# Single substitutions in a nanobody against a Sphingomonadales peptidylprolyl isomerase

Target, the peptidylprolyl isomerase: MARKISTPKTAVELQTDLGVVTIAIYEKEAPASSGAFLSQVRGERYDGGSFFRTVRPDNDRSEHPIEVTQALVREDGQPIAERPITHEDTSRTGLRHVDGAVSLPRAGLGTTSATSFFISIGAQPALDHGGQRNPDGQGFAVFGRVICGMDVVRRIQALPITADSPAPAMNGQILEKPVRILSARVTQARCAKG

Starting nanobody (VHH): EVQLVESGGGLVQAGDSLRLSCTASGRIGGNHLMAWFRQAPGKEREFVSVINPLIGFMDYADSVRGRFSISADSAKNTVYLQMNSLKPEDTAVYYCAVPKLTRQRIRYLKEEDLHWGQGTQVTVSS

Here is the predicted structure of the unmutated complex.
């Protein structure tokens, strides 16, 4: 069933070491996911965070390859209380992992967290509901779309990587020098001129 | 100071299941990464599984993928390792580990940068 995707009114502007990335937020289509992400932004927990992981054709070892870059909140040693986030898969929302789609990561089903997000570079159907990037076929929740600064996202994806990682699956996917998120702020869904 | 207490080890037969748990106390909140390693007699300690709820990530060594399942209860600072279809080659001391520094980047799992538990013995007879 095709659904009309609303025009977002809300965005988040990320000021990064490499430039500005503006993410329109699909509050109507993905209220749980977008609400959780906005809560982290309003709590300023992405200030001092970073883009830390990049996945591209030359460093993805999965049988279901993807292209994304991933960011996380500031690592300051403080626990972050987070309520369970209903899994808003792409079959429920009508959103898809298109170029610039912004999604919440998860480990197993039911573990979705807004303390991190990833951005798709190009279409990533393996991440949609029914896709096999995660073996359970339930995909990942899209909650936003980059509306400005996709050139910055592509530059992040291309940055040098290190062999060090916490696990074999991430070998060669961790940025040698993370790209800092200097600030993340809620704004109107339009691009600042620049 | 971080303390890690593993439990759940024992002697089982091939094909059996076993569930390990590890509870961490002390200063452990910032990274949320918890991992399992194992050391068989005469071998070096090797990675088994990791979970990091902060970034929505979990992974397994190839030798256990599909048989072992990691999970966490962040409210209790506890990680579990469900081990199914156990084989004699799974015989080892299993160690829980967490990063020493709460501000450590998630990509550094060097032995010198980890707090280690005392280990729990798992023995799988044929």
């Amino acid at each position: 069933m095709a659904r009309k995707i609303s025009t977002p009114k809300t965005a988040v502007e990320l000021q990064t070491d490499l430039g500005v990335v503006t993410i329109a937020i699909y509050e109507k289509e993905a209220p749980a996911s977008s609400g959780a992400f906005l809560s982290q932004v309003r709590g300023e927990r992405y200030d001092g965070g970073s883009f830390f992981r990049t996945v591209r054709p030359d460093n993805d070892r999965s049988e279901h390859p993807i292209e994304v870059t991933q960011a996380l909140v500031r690592e300051d040693g403080q626990p972050i209380a987070e309520r369970p986030i209903t899994h808003e898969d792409t079959s429920r929302t009508g959103l898809r992992h298109v170029d610039g789609a912004v999604s919440l990561p998860r480990a197993g089903l039911g573990t979705t967290s807004a303390t991190s997000f990833f951005i798709s570079i190009g279409a990533q159907p393996a991440l949609d509901h029914g896709g096999q990037r995660n073996p359970d076929g339930q995909g990942f929740a899209v909650f936003g779309r980059v509306i400005c600064g996709m050139d910055v996202v592509r530059r992040i994806q291309a940055l040098p990587i290190t062999a060090d990682s916490p696990a074999p699956a991430m070998n060669g996917q961790i940025l040698e020098k993370p790209v800092r998120i200097l600030s993340a702020r809620v704004t109107q869904a339009r691009c600042a001129k620049g | 100071e971080v303390q890690l207490v593993e439990s759940g080890g024992g002697l089982v037969q091939a094909g059996d299941s076993l569930r390990l748990s590890c509870t961490a106390s002390g200063r452990i909140g910032g990274n949320h990464l918890m991992a399992w390693f194992r050391q068989a007699p005469g071998k070096e300690r090797e990675f088994v599984s990791v979970i990091n709820p902060l970034i929505g990530f979990m992974d397994y060594a190839d030798s256990v993928r599909g048989r072992f399942s990691i999970s966490a209860d962040s409210a209790k600072n506890t990680v579990y390792l469900q081990m199914n279809s156990l084989k004699p080659e799974d015989t080892a001391v299993y160690y829980c580990a967490v990063p020493k520094l709460t501000r450590q980047r998630i990509r550094y799992l060097k032995e010198e940068d980890l707090h280690w538990g005392q280990g729990t013995q798992v023995t799988v007879s044929s």

The site combined target strand residues, including Phe52, Gln70 and Leu72, with surrounding loops, one running from Asp164 to Asn171. The starting binder met it mainly through CDR2, with further contacts from CDR3. Numbering is sequential along each chain and follows no antibody scheme.

Nothing was measured at the bench: all structures and effects on binding were computed. Each step made one substitution in the template, the best binder up to that point.

## Step 1: arginine in place of Pro53

With arginine at this CDR2 position, predicted binding was weaker. Proline had grazed target Ser113, whereas arginine grazed target Ala107 with the binder docked differently. The rigid proline ring may have helped to shape the loop.

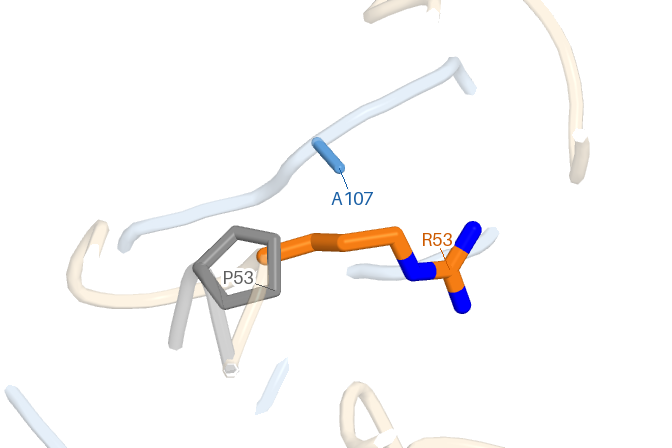
Arginine (orange) in place of Pro53 (gray) near target Ala107 (blue), with the old binder laid onto the new pose. Each close-up shows one of several predicted models, with close polar atoms joined by dashes; the text goes by what most predictions agree on, which may be fewer bonds.

## Step 2: glutamate in place of Asp59

This CDR2 substitution was predicted to be tolerated, and the template stayed as it was. Aspartate had rested against target Ala167 and Ala169, hydrogen bonding to the latter's backbone. The longer glutamate found no steady partner, and the binder shifted, losing packing against target Thr115, Ala167 and Ala107. The contacts did not explain why this cost so little.

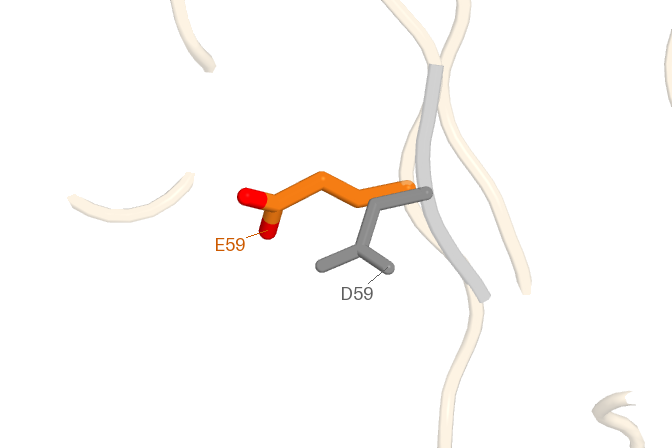
Glutamate in place of Asp59, with the old binder laid onto the new pose.

## Step 3: proline in place of Ile55

Predicted binding was much weaker with proline here in CDR2. Isoleucine had packed against target Phe52 and Leu72, its backbone hydrogen bonded to target Gln70; the variant could not be placed reliably. Proline restricts the backbone, lacks an amide hydrogen and has less reach, any of which could have mattered.

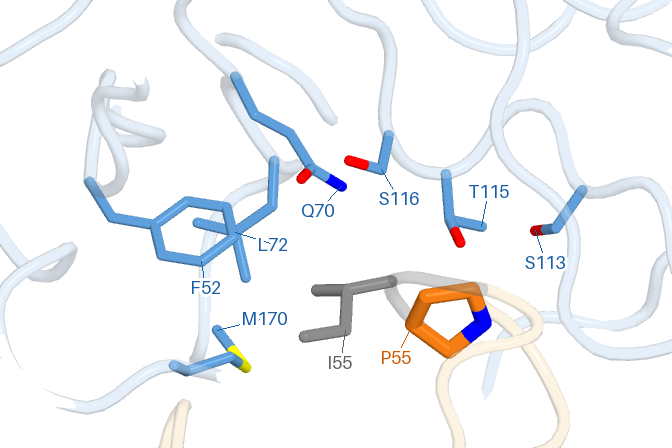
Proline in place of Ile55, laid onto the earlier pose near target Phe52, Gln70 and Leu72.

## Step 4: phenylalanine in place of Arg105

Phenylalanine in this part of CDR3 left predicted binding about the same and was not kept. Both side chains only brushed target Glu75, although the binder moved and brought its Arg103 against that glutamate. The charge at position 105 apparently contributed little.

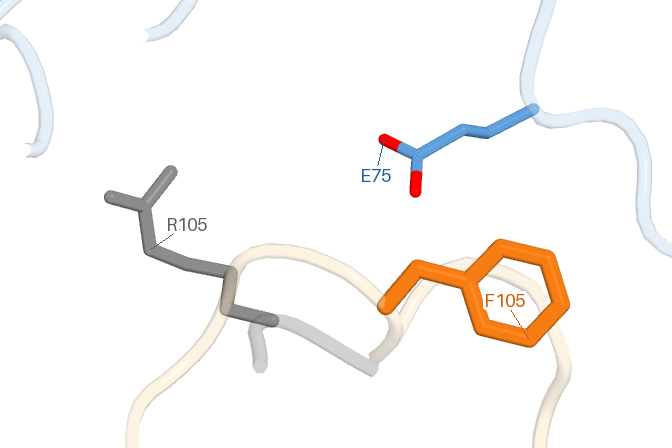
Phenylalanine in place of Arg105 near target Glu75, with the old binder laid onto the new pose.

## Step 5: leucine in place of Ile55

Leucine was predicted to be tolerated, but did not enter the template. It still lay against target Phe52, exchanging contacts with target Leu72 and Gln70 for Pro166 and Met170. Binder Ile106 also reached target Pro166, while binder Asp59 lost its hydrogen bond. This hydrophobic patch seemed to accept either branched isomer.

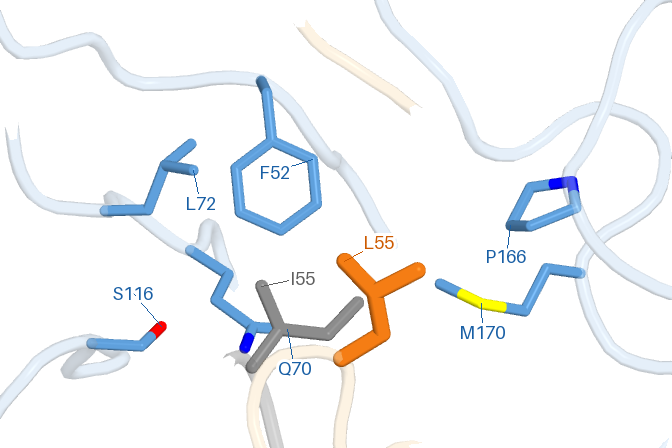
Leucine in place of Ile55, with target Phe52, Leu72, Pro166 and Met170.

## Step 6: tyrosine in place of Leu114

Tyrosine near the end of CDR3 made predicted binding stronger, and the variant became the template. Neither residue held a steady contact with the target, and binder Leu109 lost its packing against target Pro166. The contacts left the gain unexplained; an effect on the conformation of CDR3 was one possibility.

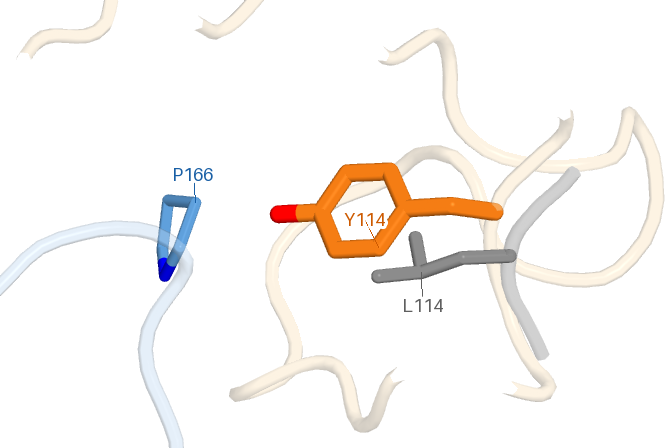
Tyrosine in place of Leu114, with target Pro166.

## Step 7: glycine in place of Ile51

Removing this CDR2 side chain was predicted to be severely damaging. Ile51 had no lasting contact with the target, yet no dependable complex emerged without it. It probably supported CDR2 from within the nanobody, where glycine would leave a gap and loosen the backbone.

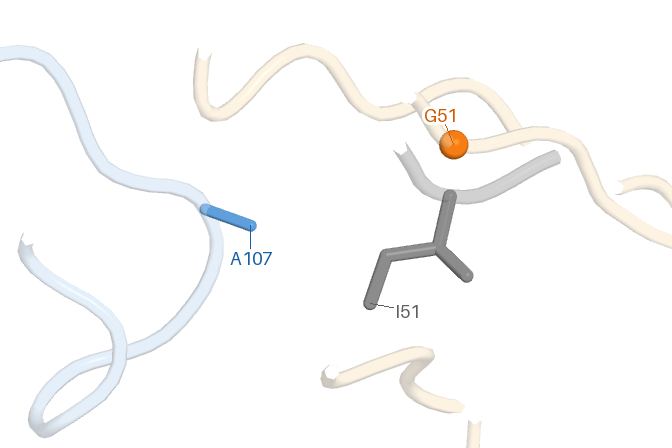
Glycine in place of Ile51, with target Ala107.

## Step 8: glutamate in place of Gly56

Glutamate greatly weakened predicted binding. The CDR2 glycine had formed a hydrogen bond between its own backbone and that of target Ala107, and the variant had no convincing bound arrangement. So close an approach may have left no room for a charged side chain, or the turn may have needed glycine's backbone freedom.

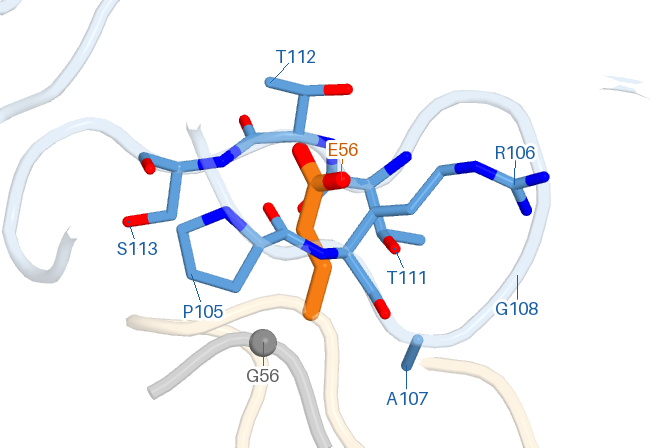
Glutamate in place of Gly56, laid onto the earlier pose near target Pro105, Arg106 and Ala107.

## Step 9: valine in place of Tyr108

Predicted binding was essentially unchanged by valine, so the template kept its CDR3 tyrosine. Tyrosine had lain against target Asp164 and Ser165, with a main-chain hydrogen bond to Ser165. Valine lost that bond but preserved the packing and extended it to target Pro166, which may have compensated.

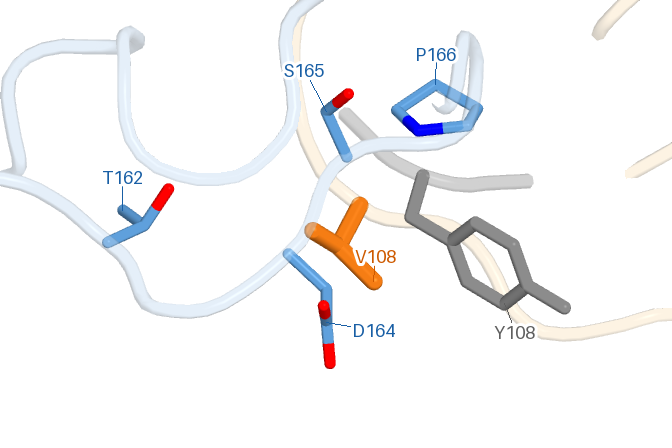
Valine in place of Tyr108, with target Asp164, Ser165 and Pro166.

## Step 10: serine in place of Ile55

Serine was predicted to be highly damaging. In this template isoleucine sat against target Phe52, Leu72, Ser116 and Met170, whereas the variant gave no trustworthy pose. Taken with leucine and proline, this suggested that the patch needed a sizeable hydrophobic side chain, which small, polar serine could not supply.

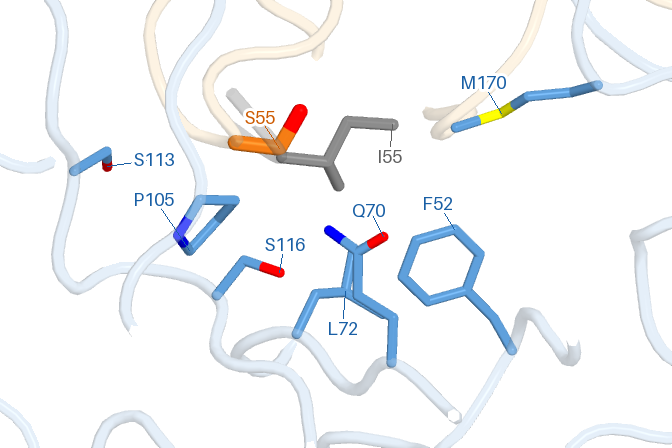
Serine in place of Ile55, laid onto the earlier pose near target Phe52, Leu72, Ser116 and Met170.

## Step 11: serine in place of Met58

This CDR2 substitution was predicted to be advantageous and was carried forward. Methionine had packed against target Ala107, which serine only skimmed. Binder His32 and Leu54 gained packing against target Ile80 and Val73, respectively, while binder Phe47 and Phe57 lost theirs against target Pro168 and Ala169. The smaller residue may have let the binder settle toward the Val73 and Ile80 side of the site.

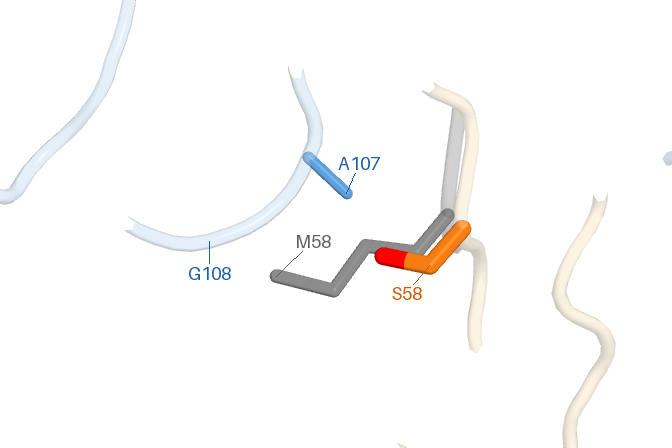
Serine in place of Met58, with target Ala107 and Gly108.

## Step 12: leucine in place of Ile106

Predicted binding was much stronger with this CDR3 leucine, which joined the template. Isoleucine had contacted target Phe52 and Pro166; leucine kept Pro166 and formed a main-chain hydrogen bond with target Ser165. Binder Phe47 and Phe57 recovered their lost packing, and binder Arg103 gained a salt bridge to target Glu75. Moving the side-chain branch away from the backbone may have helped CDR3 fit the target loop.

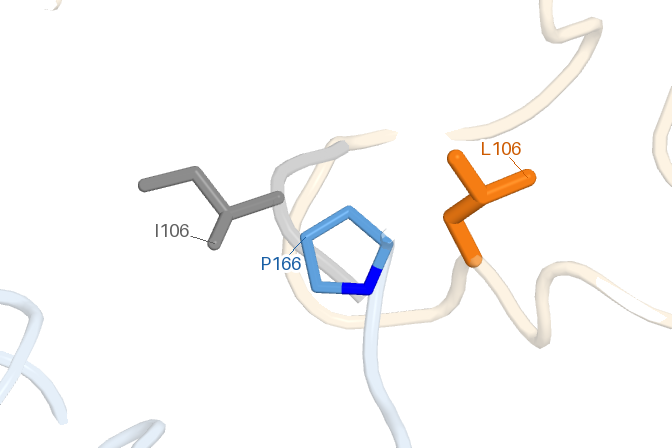
Leucine in place of Ile106 near target Pro166, with the old binder laid onto the new pose.

## Step 13: tyrosine in place of Leu109

Tyrosine at this CDR3 position gave far weaker predicted binding. Leucine no longer had a steady target contact, and tyrosine scarcely reached target Pro166. The binder shifted, its His32 and Leu54 leaving target Ile80 and its Phe47 leaving target Pro168. The bulkier ring seemed to disturb the overall fit.

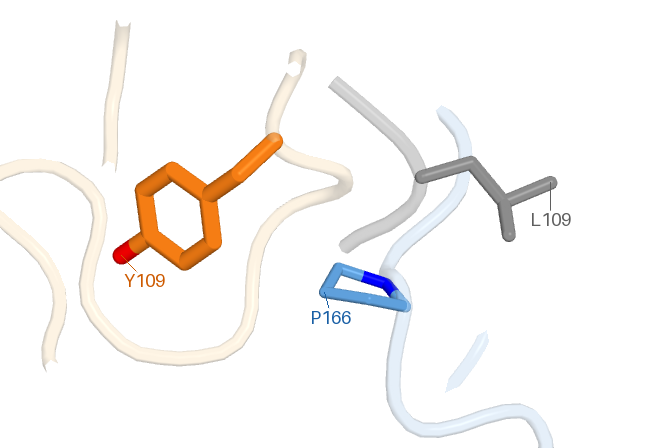
Tyrosine in place of Leu109 near target Pro166, with the old binder laid onto the new pose.

## Step 14: arginine in place of Pro53

On the current template, arginine was predicted to be very damaging. Proline now packed against target Ile80; arginine lost this but retained the backbone hydrogen bond to target Ser113. Although binder Ile55 gained target Met170, CDR3 lost the Arg103 salt bridge, the Leu106 hydrogen bond and Gln104's packing against target Pro178. The penalty exceeded that of step 1, perhaps because there was now a closer fit to disrupt.

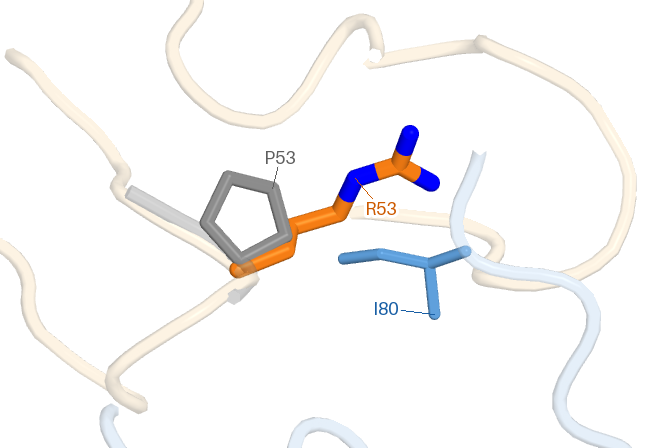
Arginine in place of Pro53, with target Ile80.

## Step 15: tryptophan in place of Val50

Predicted binding became far weaker with tryptophan at the start of CDR2. Valine had made glancing contact with target Pro166 and Ala167, and the variant's position on the target was uncertain. The large indole probably crowded that loop or neighbouring binder residues.

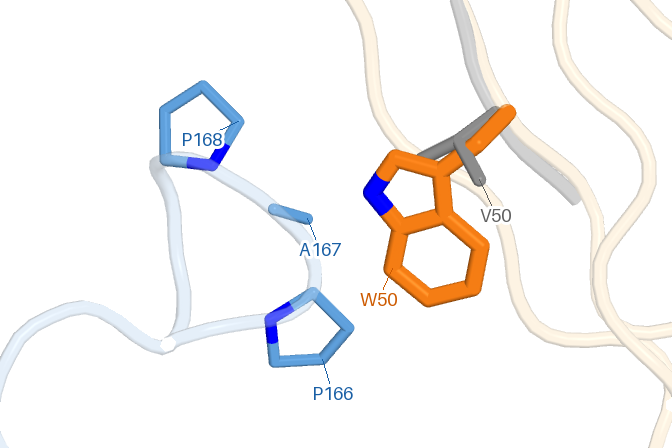
Tryptophan in place of Val50, laid onto the earlier pose near target Pro166, Ala167 and Pro168.

## Step 16: glycine in place of Asn31

This CDR1 substitution was predicted to be strongly damaging. Asparagine had no consistent target partner and glycine only brushed target Glu75, yet the same CDR3 contacts disappeared as in step 14. Asn31 may have helped to hold the binder's loops in position.

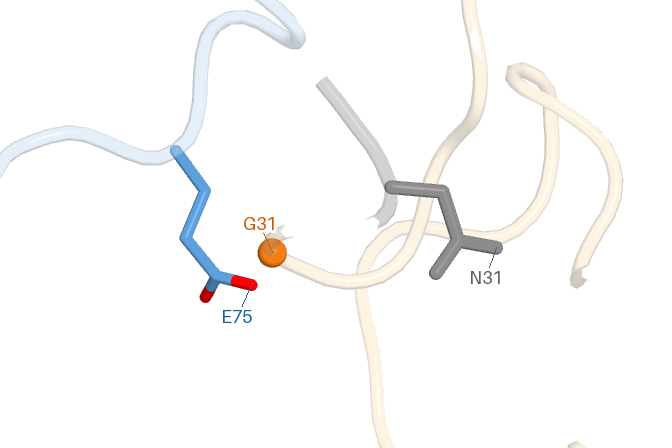
Glycine in place of Asn31, with target Glu75.

## Step 17: tryptophan in place of Tyr108

With tryptophan, predicted binding was much weaker. Tyrosine had stretched along target Ser165 to Pro168 and made its main-chain hydrogen bond; tryptophan merely grazed target Ser165 and Pro166. The binder shifted, its Arg105 took over the salt bridge from Arg103, and its Gln104 packing and Leu106 hydrogen bond were lost. Since valine was tolerated on an earlier template, excess bulk was a plausible cause.

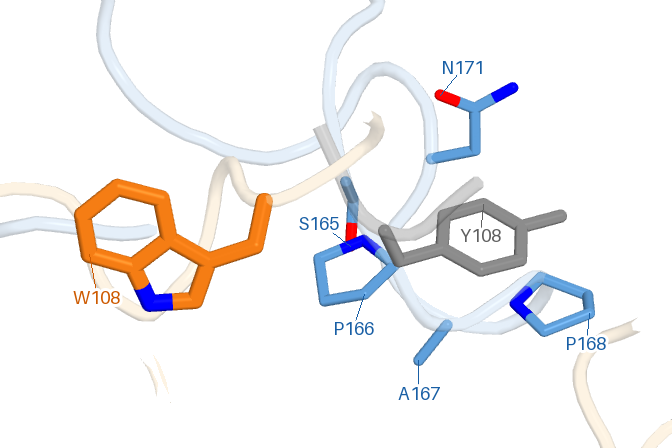
Tryptophan in place of Tyr108, with target Ser165, Pro166, Ala167 and Pro168.

## The final design

The best design carried tyrosine in place of Leu114, serine in place of Met58 and leucine in place of Ile106. Its predicted binding was much stronger than that of the starting nanobody, and its interface was modelled with confidence.

Final sequence: EVQLVESGGGLVQAGDSLRLSCTASGRIGGNHLMAWFRQAPGKEREFVSVINPLIGFSDYADSVRGRFSISADSAKNTVYLQMNSLKPEDTAVYYCAVPKLTRQRLRYLKEEDYHWGQGTQVTVSS

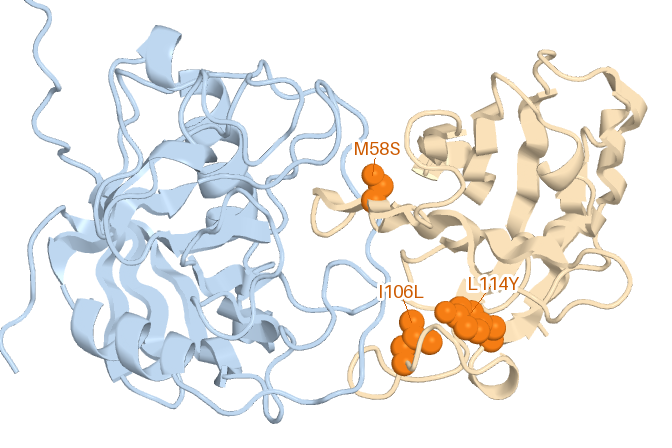
The final complex, with the target pale blue, the binder pale orange and the side chains that differ from the start as orange spheres.

## What this target wants from a binder

In CDR2, the predictions favored isoleucine or leucine at position 55, against the hydrophobic patch around target Phe52. Around it, binder Pro53 and Leu54 covered target Ile80, Gly56 bonded to the backbone of target Ala107, and Phe57 lay on target Ala167, Ala169 and Met170. Small serine was preferred to methionine at position 58, and either acidic residue served at 59.

In CDR3, they favored main-chain hydrogen bonding to target Ser165 and packing along the proline-rich stretch that follows, with leucine at 106 and tyrosine at 108, where valine was also tolerated earlier. A salt bridge from binder Arg103 to target Glu75 accompanied the best fit, and binder Tyr114 helped without steady contact.

The predictions argued against proline or serine at binder position 55, arginine at 53, glutamate at 56, tryptophan at 50 or 108, and tyrosine at 109. They also disfavored glycine at 31 and 51, where the original residues mattered despite having no steady contact with the target.